Side-chain changes in a minibinder for a YcgL domain protein

The target is CMD83_09455, a YcgL domain-containing protein from Gammaproteobacteria. Its binding site consists of largely hydrophobic strands bordered by loops that carry polar and charged side chains.

Target sequence: MSPIVCNVFKGNRKADTYLYVDKREGIARVPPELLGLMGELELALTFVLTPDRTLAREDPAVVVANIETTGYHLQLPPVDEQGQPDR

Starting minibinder, 91 residues: NIKRLFTDKRKIKREALKYARAFFYFYFGFPKDSNVSMEVKGDRAIIDVKGDIWAGPLSAITVLEDDYGDFEVLFDLAGPELVKRNPLRNQ

This is the structural model for those sequences.
């Protein structure tokens, strides 16, 4: 199973919302509507991602699968809509 | 153009520190505004997050200057490596 060199982007219009992409492909498969909602992208982190690496707030296997199949993974803000503690 | 691997330890520290808080936020679940500091000693990076100390090889952090003069920073750490736990820290 090949690792992904992953870019994590933050948009200046959406707090606590992060876009994970394969660095090689970039944002090519990200819907333009989503890019518009996020605003200007800022690189938050570049790291090596595999399905068995730990992420605190996302399932790394799901992130890998979404990047491979859809071209990106979108992390939404935790629990703001429900008001419950973020886990 | 040729990407250039930096060996200037002060520049490596400066560029890597821009992303260290994000790394700890995404990897270890620390809050985004956590106090994070980093030292480079020899071939080791030492990162202090709220008094917990991660220490590992500097080679796990790569800093390259790209064709446009921007820096690429890559973290290739295999899981958390906690060397010293702050005895006063509540988790």
């Amino acid at each position: 199973m090949s690792p992904i060199v992953c870019n994590v982007f933050k948009g200046n219009r959406k707090a606590d919302t992060y876009l994970y992409v394969d660095k090689r492909e970039g944002i090519a498969r990200v819907p333009p509507e989503l890019l518009g909602l996020m605003g200007e992208l800022e690189l938050a982190l570049t790291f090596v991602l595999t399905p068995d690496r730990t992420l605190a707030r996302e399932d790394p296997a799901v992130v890998v699968a979404n990047i491979e199949t859809t071209g990106y993974h979108l992390q939404l803000p935790p629990v703001d809509e429900q008001g419950q503690p973020d886990r | 153009n040729i990407k250039r691997l930096f060996t200037d330890k002060r520049k490596i520290k400066r560029e890597a520190l821009k992303y260290a808080r994000a790394f700890f936020y995404f990897y270890f679940g620390f809050p985004k505004d956590s106090n994070v500091s980093m030292e480079v000693k020899g071939d080791r990076a030492i990162i202090d997050v709220k008094g917990d100390i991660w220490a590992g090889p500097l080679s796990a952090i790569t800093v390259l200057e790209d064709d446009y003069g921007d820096f690429e920073v890559l973290f290739d750490l295999a899981g958390p490596e906690l060397v010293k736990r702050n005895p006063l820290r509540n988790q």

The binder meets this site with helix 1, strand 5 and the loops that follow them. All structures and binding changes described here come from computation, and none has been checked by experiment. Each mutant is made from the best design so far, called the parent, and is compared with it.

The predicted effect of the first mutations, Y19Q/F75W, is detrimental. In the parent, Y19 of helix 1 lies against target L43, A44 and L45, while F75 of strand 5 touches L45 and forms backbone hydrogen bonds with target T46 and V48. Glutamine offers less nonpolar surface and tryptophan needs more room, but the mutant cannot be placed reliably, and neither mutation can be blamed alone.

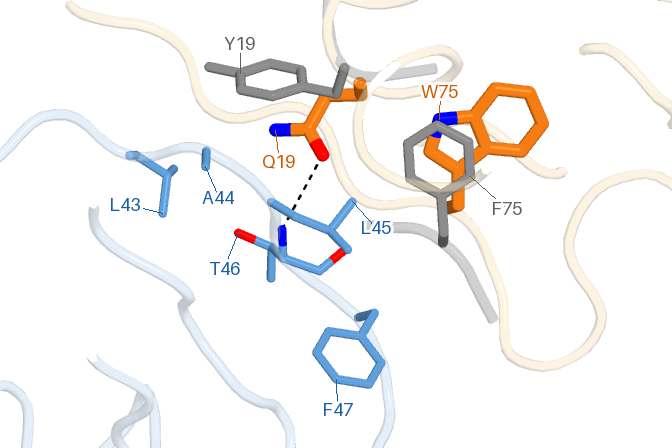
Y19Q/F75W beside target residues L43 to F47, with old side chains in gray, new ones in orange and the target's in blue. Only one of the repeated predictions is pictured each time, with dashes for its possible hydrogen bonds; a bond that most other predictions lack is treated as absent in the text.

F26S brings a large loss of predicted affinity. The parent's F26 reaches from helix 1 into a hydrophobic patch formed by target V8, Y18, Y20 and L45, and its backbone bonds to that of target A56. The mutant has no dependable pose, but a small, polar serine presumably cannot cover the patch as the ring does.

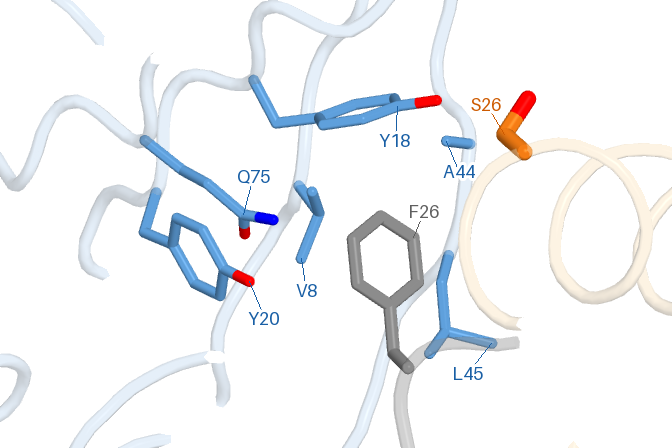
F26S laid onto the parent's pose, among target V8, Y18, Y20 and L45.

In the modelled complex, F23L binds less favorably than the parent. F23, also on helix 1, rests on target L45. The position of the leucine is uncertain, but since it too is hydrophobic, the result suggests that the ring's size or flat shape matters.

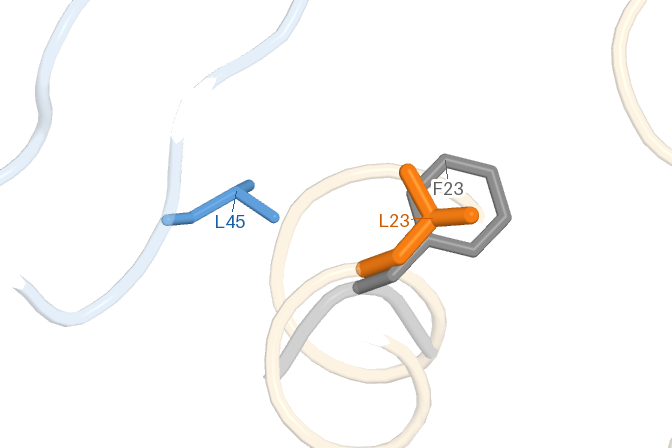
F23L next to target L45.

The L77G form is predicted to grip the target less tightly. L77, in the loop after strand 5, bonds to target R53 through its backbone. Glycine could make the same bond, so the cost may lie in a more flexible loop, although there is no trustworthy mutant pose to check.

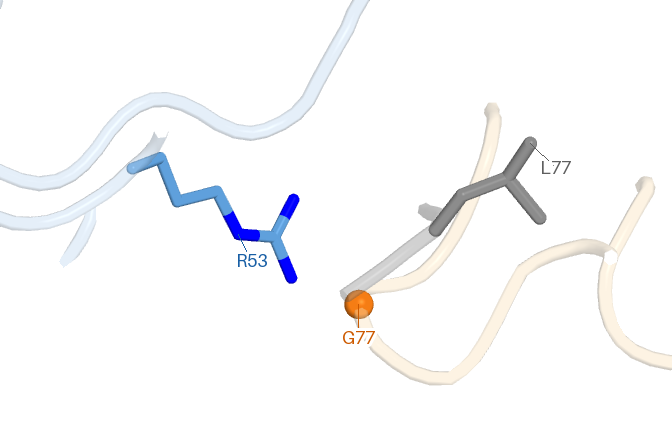
L77G laid onto the parent's pose, near target R53.

Y19M/L74H/A78Q is expected to weaken binding. It removes the Y19 ring from target L43, A44 and L45, puts a polar histidine where L74 meets target T46, F47 and V48, and enlarges A78, which only grazes target R53. Poorer nonpolar packing is a plausible cause, but the mutant's placement is unresolved.

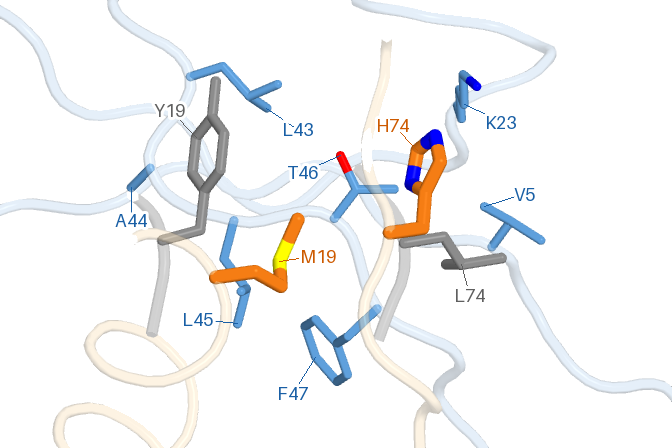
L74H and Y19M laid onto the parent's pose, with target V5, K23 and L43 to F47.

The computed effect of Y27I/F30Y/F75Y is favorable, and this mutant becomes the parent. Y27 touched target T54; I27 keeps that contact, adds target F47 and forms a backbone hydrogen bond with target A56. Y30, like F30, only brushes target R57. In exchange, Y75 loses the steady contacts of F75, binder D76 loses its salt bridge to target R53, and F26 trades target Y20 for A44. The nonpolar fit of I27 may outweigh these losses, though no mutant isolates it.

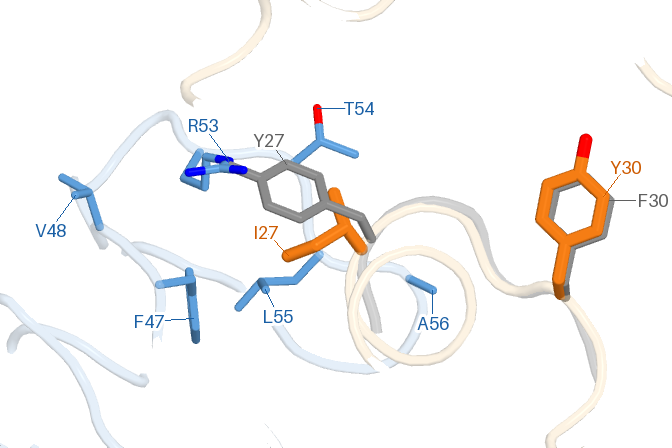
Y27I and F30Y with target F47, V48 and R53 to A56.

E72Q leaves predicted affinity about level and is not kept. Replacing the carboxylate with an amide removes a salt bridge from strand 5 to target K23. The pair apparently contributes little, as is common where water competes for charged groups.

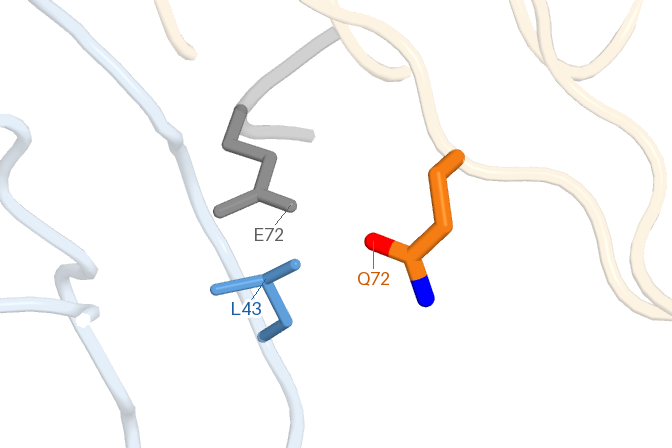
E72Q near target L43, with the parent laid onto the mutant's pose.

In the models, D70E binds about as favorably as the parent, which stays in place. Neither acid makes lasting contact with the target from this strand 5 position, so the extra methylene probably has little to act on.

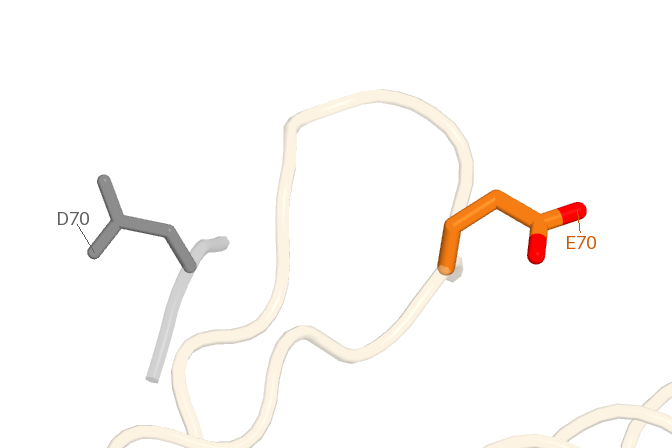
D70E with the parent laid onto the mutant's pose and no target residue close enough to draw.

The L74I/Y75F form is predicted to hold the target far more tightly, and it becomes the parent. Before these mutations, neither position had a steady contact. Now I74 sits against target V5 and T46, while the restored F75 lies on target L45 and F47 and pairs its backbone with T46 and V48. Binder Y19 also gains contact with target A44, although binder K3 comes near the like charge of target K23. Beta-branched isoleucine favors an extended backbone and may help align strand 5, but its share cannot be separated from that of F75.

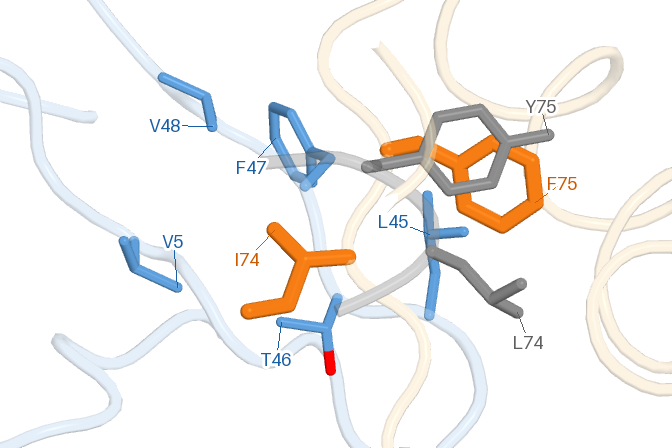
L74I/Y75F against target V5 and L45 to V48.

G56A/A78N/V83I is expected to weaken binding sharply. N78 replaces the packing of A78 against target R53 with a hydrogen bond, while positions 56 and 83 have no steady target contact before or after. Binder A22, I74 and L77 gain some packing, but I74 leaves target V5 and F75 leaves target L45. These mixed changes do not explain so large a loss; strain within the binder is one possibility.

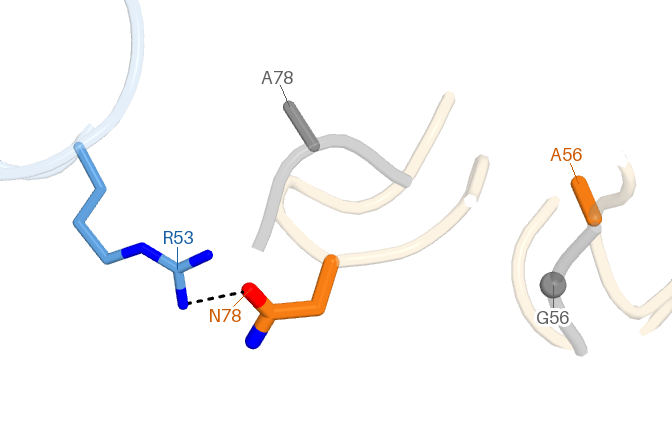
A78N and G56A, shown with target R53.

The predicted effect of F6V is favorable, and it is carried forward. Neither side chain at this loop position engages the target. Elsewhere, binder E72 gains packing with target K23 and L77 with target T50, while K3 is no longer close to K23 and I27 loses its backbone bond to target A56. The benefit seems indirect, perhaps including relief of the repulsion between the lysines.

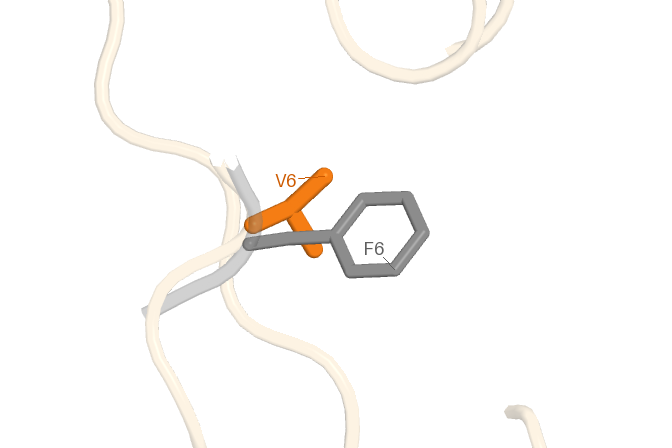
F6V, with no target residue near enough to draw.

In the computed complex, A22I/F26T/G29Y binds less favorably than the parent. I22 makes fuller contact with target A44 and L45. Y29 leans on target A56, and the backbone bond to target R57 passes from binder position 29 to Y30. T26 retains target L45 and the bond to A56 but no longer reaches V8, Y18 or Y20. Given the F26S result, the missing ring is the likeliest cause.

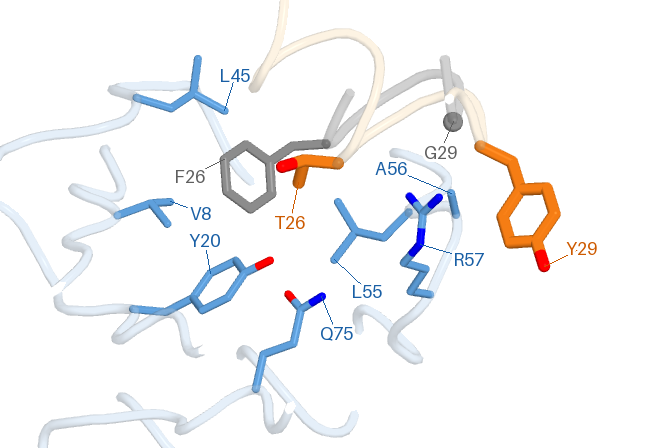
F26T and G29Y among target V8, Y20, L45, A56 and R57.

The I27Q/I74M/F75Y form is modelled as gripping the target about as tightly as the parent, and it is not kept. Q27 leaves target F47 to touch and hydrogen-bond with target R53. M74 keeps target V5 and T46 and adds V48. Y75 preserves the contacts of F75 and adds a backbone bond to R53, so tyrosine can fit here, apparently depending on its neighbors. The even result could conceal offsetting effects.

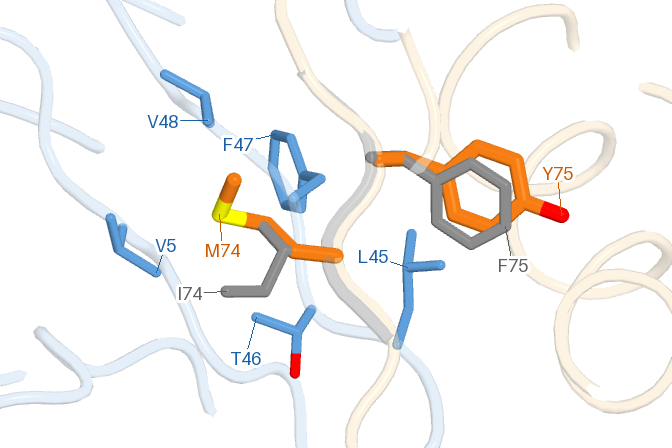
F75Y and I74M against target V5 and L45 to V48.

D76F is expected to weaken binding greatly. Phenylalanine still touches target V48, but the backbone bond to target R53 disappears. Binder F75 also loses its bond to target T46, I74 leaves target V5 and Y19 leaves target A44, although I27 regains its bond to target A56. A small acid probably suits the arginine's surroundings, whereas a bulky ring seems to disturb the adjacent strand pairing.

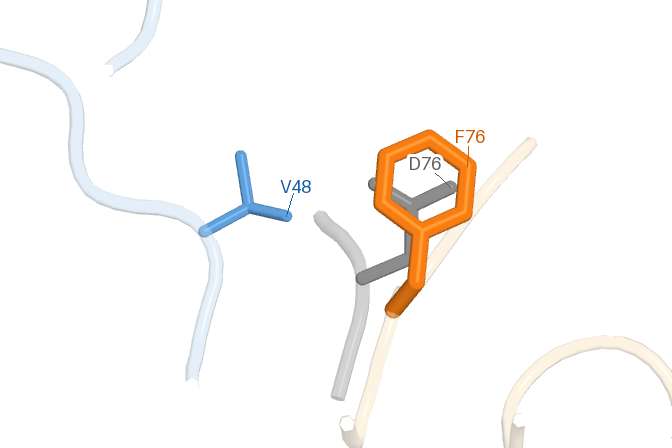
D76F beside target V48.

The computed effect of F28P/I74V/F75Q is strongly detrimental. The binder shifts: P28 meets target N66 and Y72, whereas F28 skimmed target A56, and V74 and Q75 abandon the target strand for glancing contacts around target N12 and R13. Binder Y19, F23 and F26 lose packing too. Proline may distort helix 1 and glutamine lacks the hydrophobic face of F75, but the individual effects are unknown.

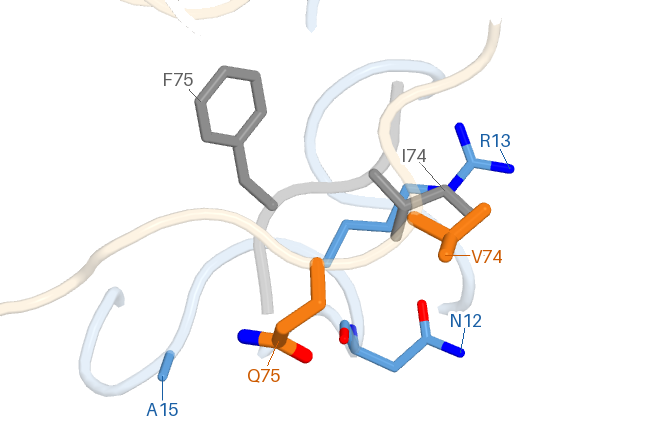
F75Q and I74V near target N12, R13 and A15, with the parent laid onto the mutant's pose.

F75M/L77F gives a large drop in predicted affinity. M75 keeps neither the packing on target L45 and F47 nor the backbone pairing, and F77 loses the contacts of L77 with target V48 and T50. New hydrogen bonds from binder Y19 and I27 evidently do not compensate. A flexible methionine, an oversized ring or both may unseat strand 5.

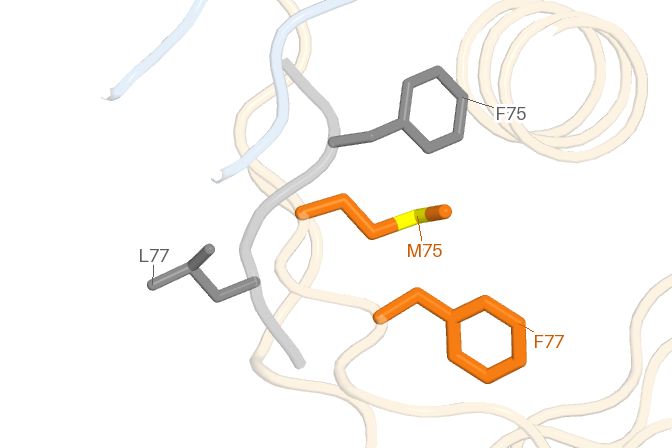
F75M/L77F with the parent laid onto the mutant's pose and no target residue within drawing range.

The best design of the series carries F6V/Y27I/F30Y/L74I and is predicted, with a confidently modelled interface, to bind far better than the starting minibinder.

Final sequence: NIKRLVTDKRKIKREALKYARAFFYFIFGYPKDSNVSMEVKGDRAIIDVKGDIWAGPLSAITVLEDDYGDFEVIFDLAGPELVKRNPLRNQ

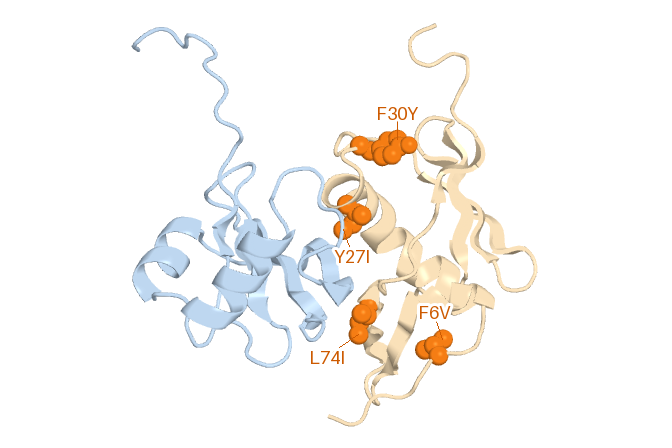
The final complex, with the target pale blue, the binder pale orange and side chains that differ from the start as orange spheres.

The predictions favor a binder that covers the target's hydrophobic strands with an aromatic helix. F26 on target V8, Y18, Y20 and L45 is the clearest requirement, and phenylalanine is preferred to leucine at position 23. Binder Y19, Y25 and the aliphatic I27 extend this surface. They also favor a strand paired with target T46 and V48, carrying a nonpolar residue such as isoleucine at 74 and a phenyl ring at 75, followed by aspartate at 76 and leucine at 77. Away from the interface, valine is preferred to phenylalanine at position 6, while the charge on binder E72 appears dispensable. The changes to avoid are small polar residues at 26, a bulky ring at 76 and glycine at 77, along with proline at 28 and nonaromatic residues at 19 or 75, although these last were seen only in combination with other mutations.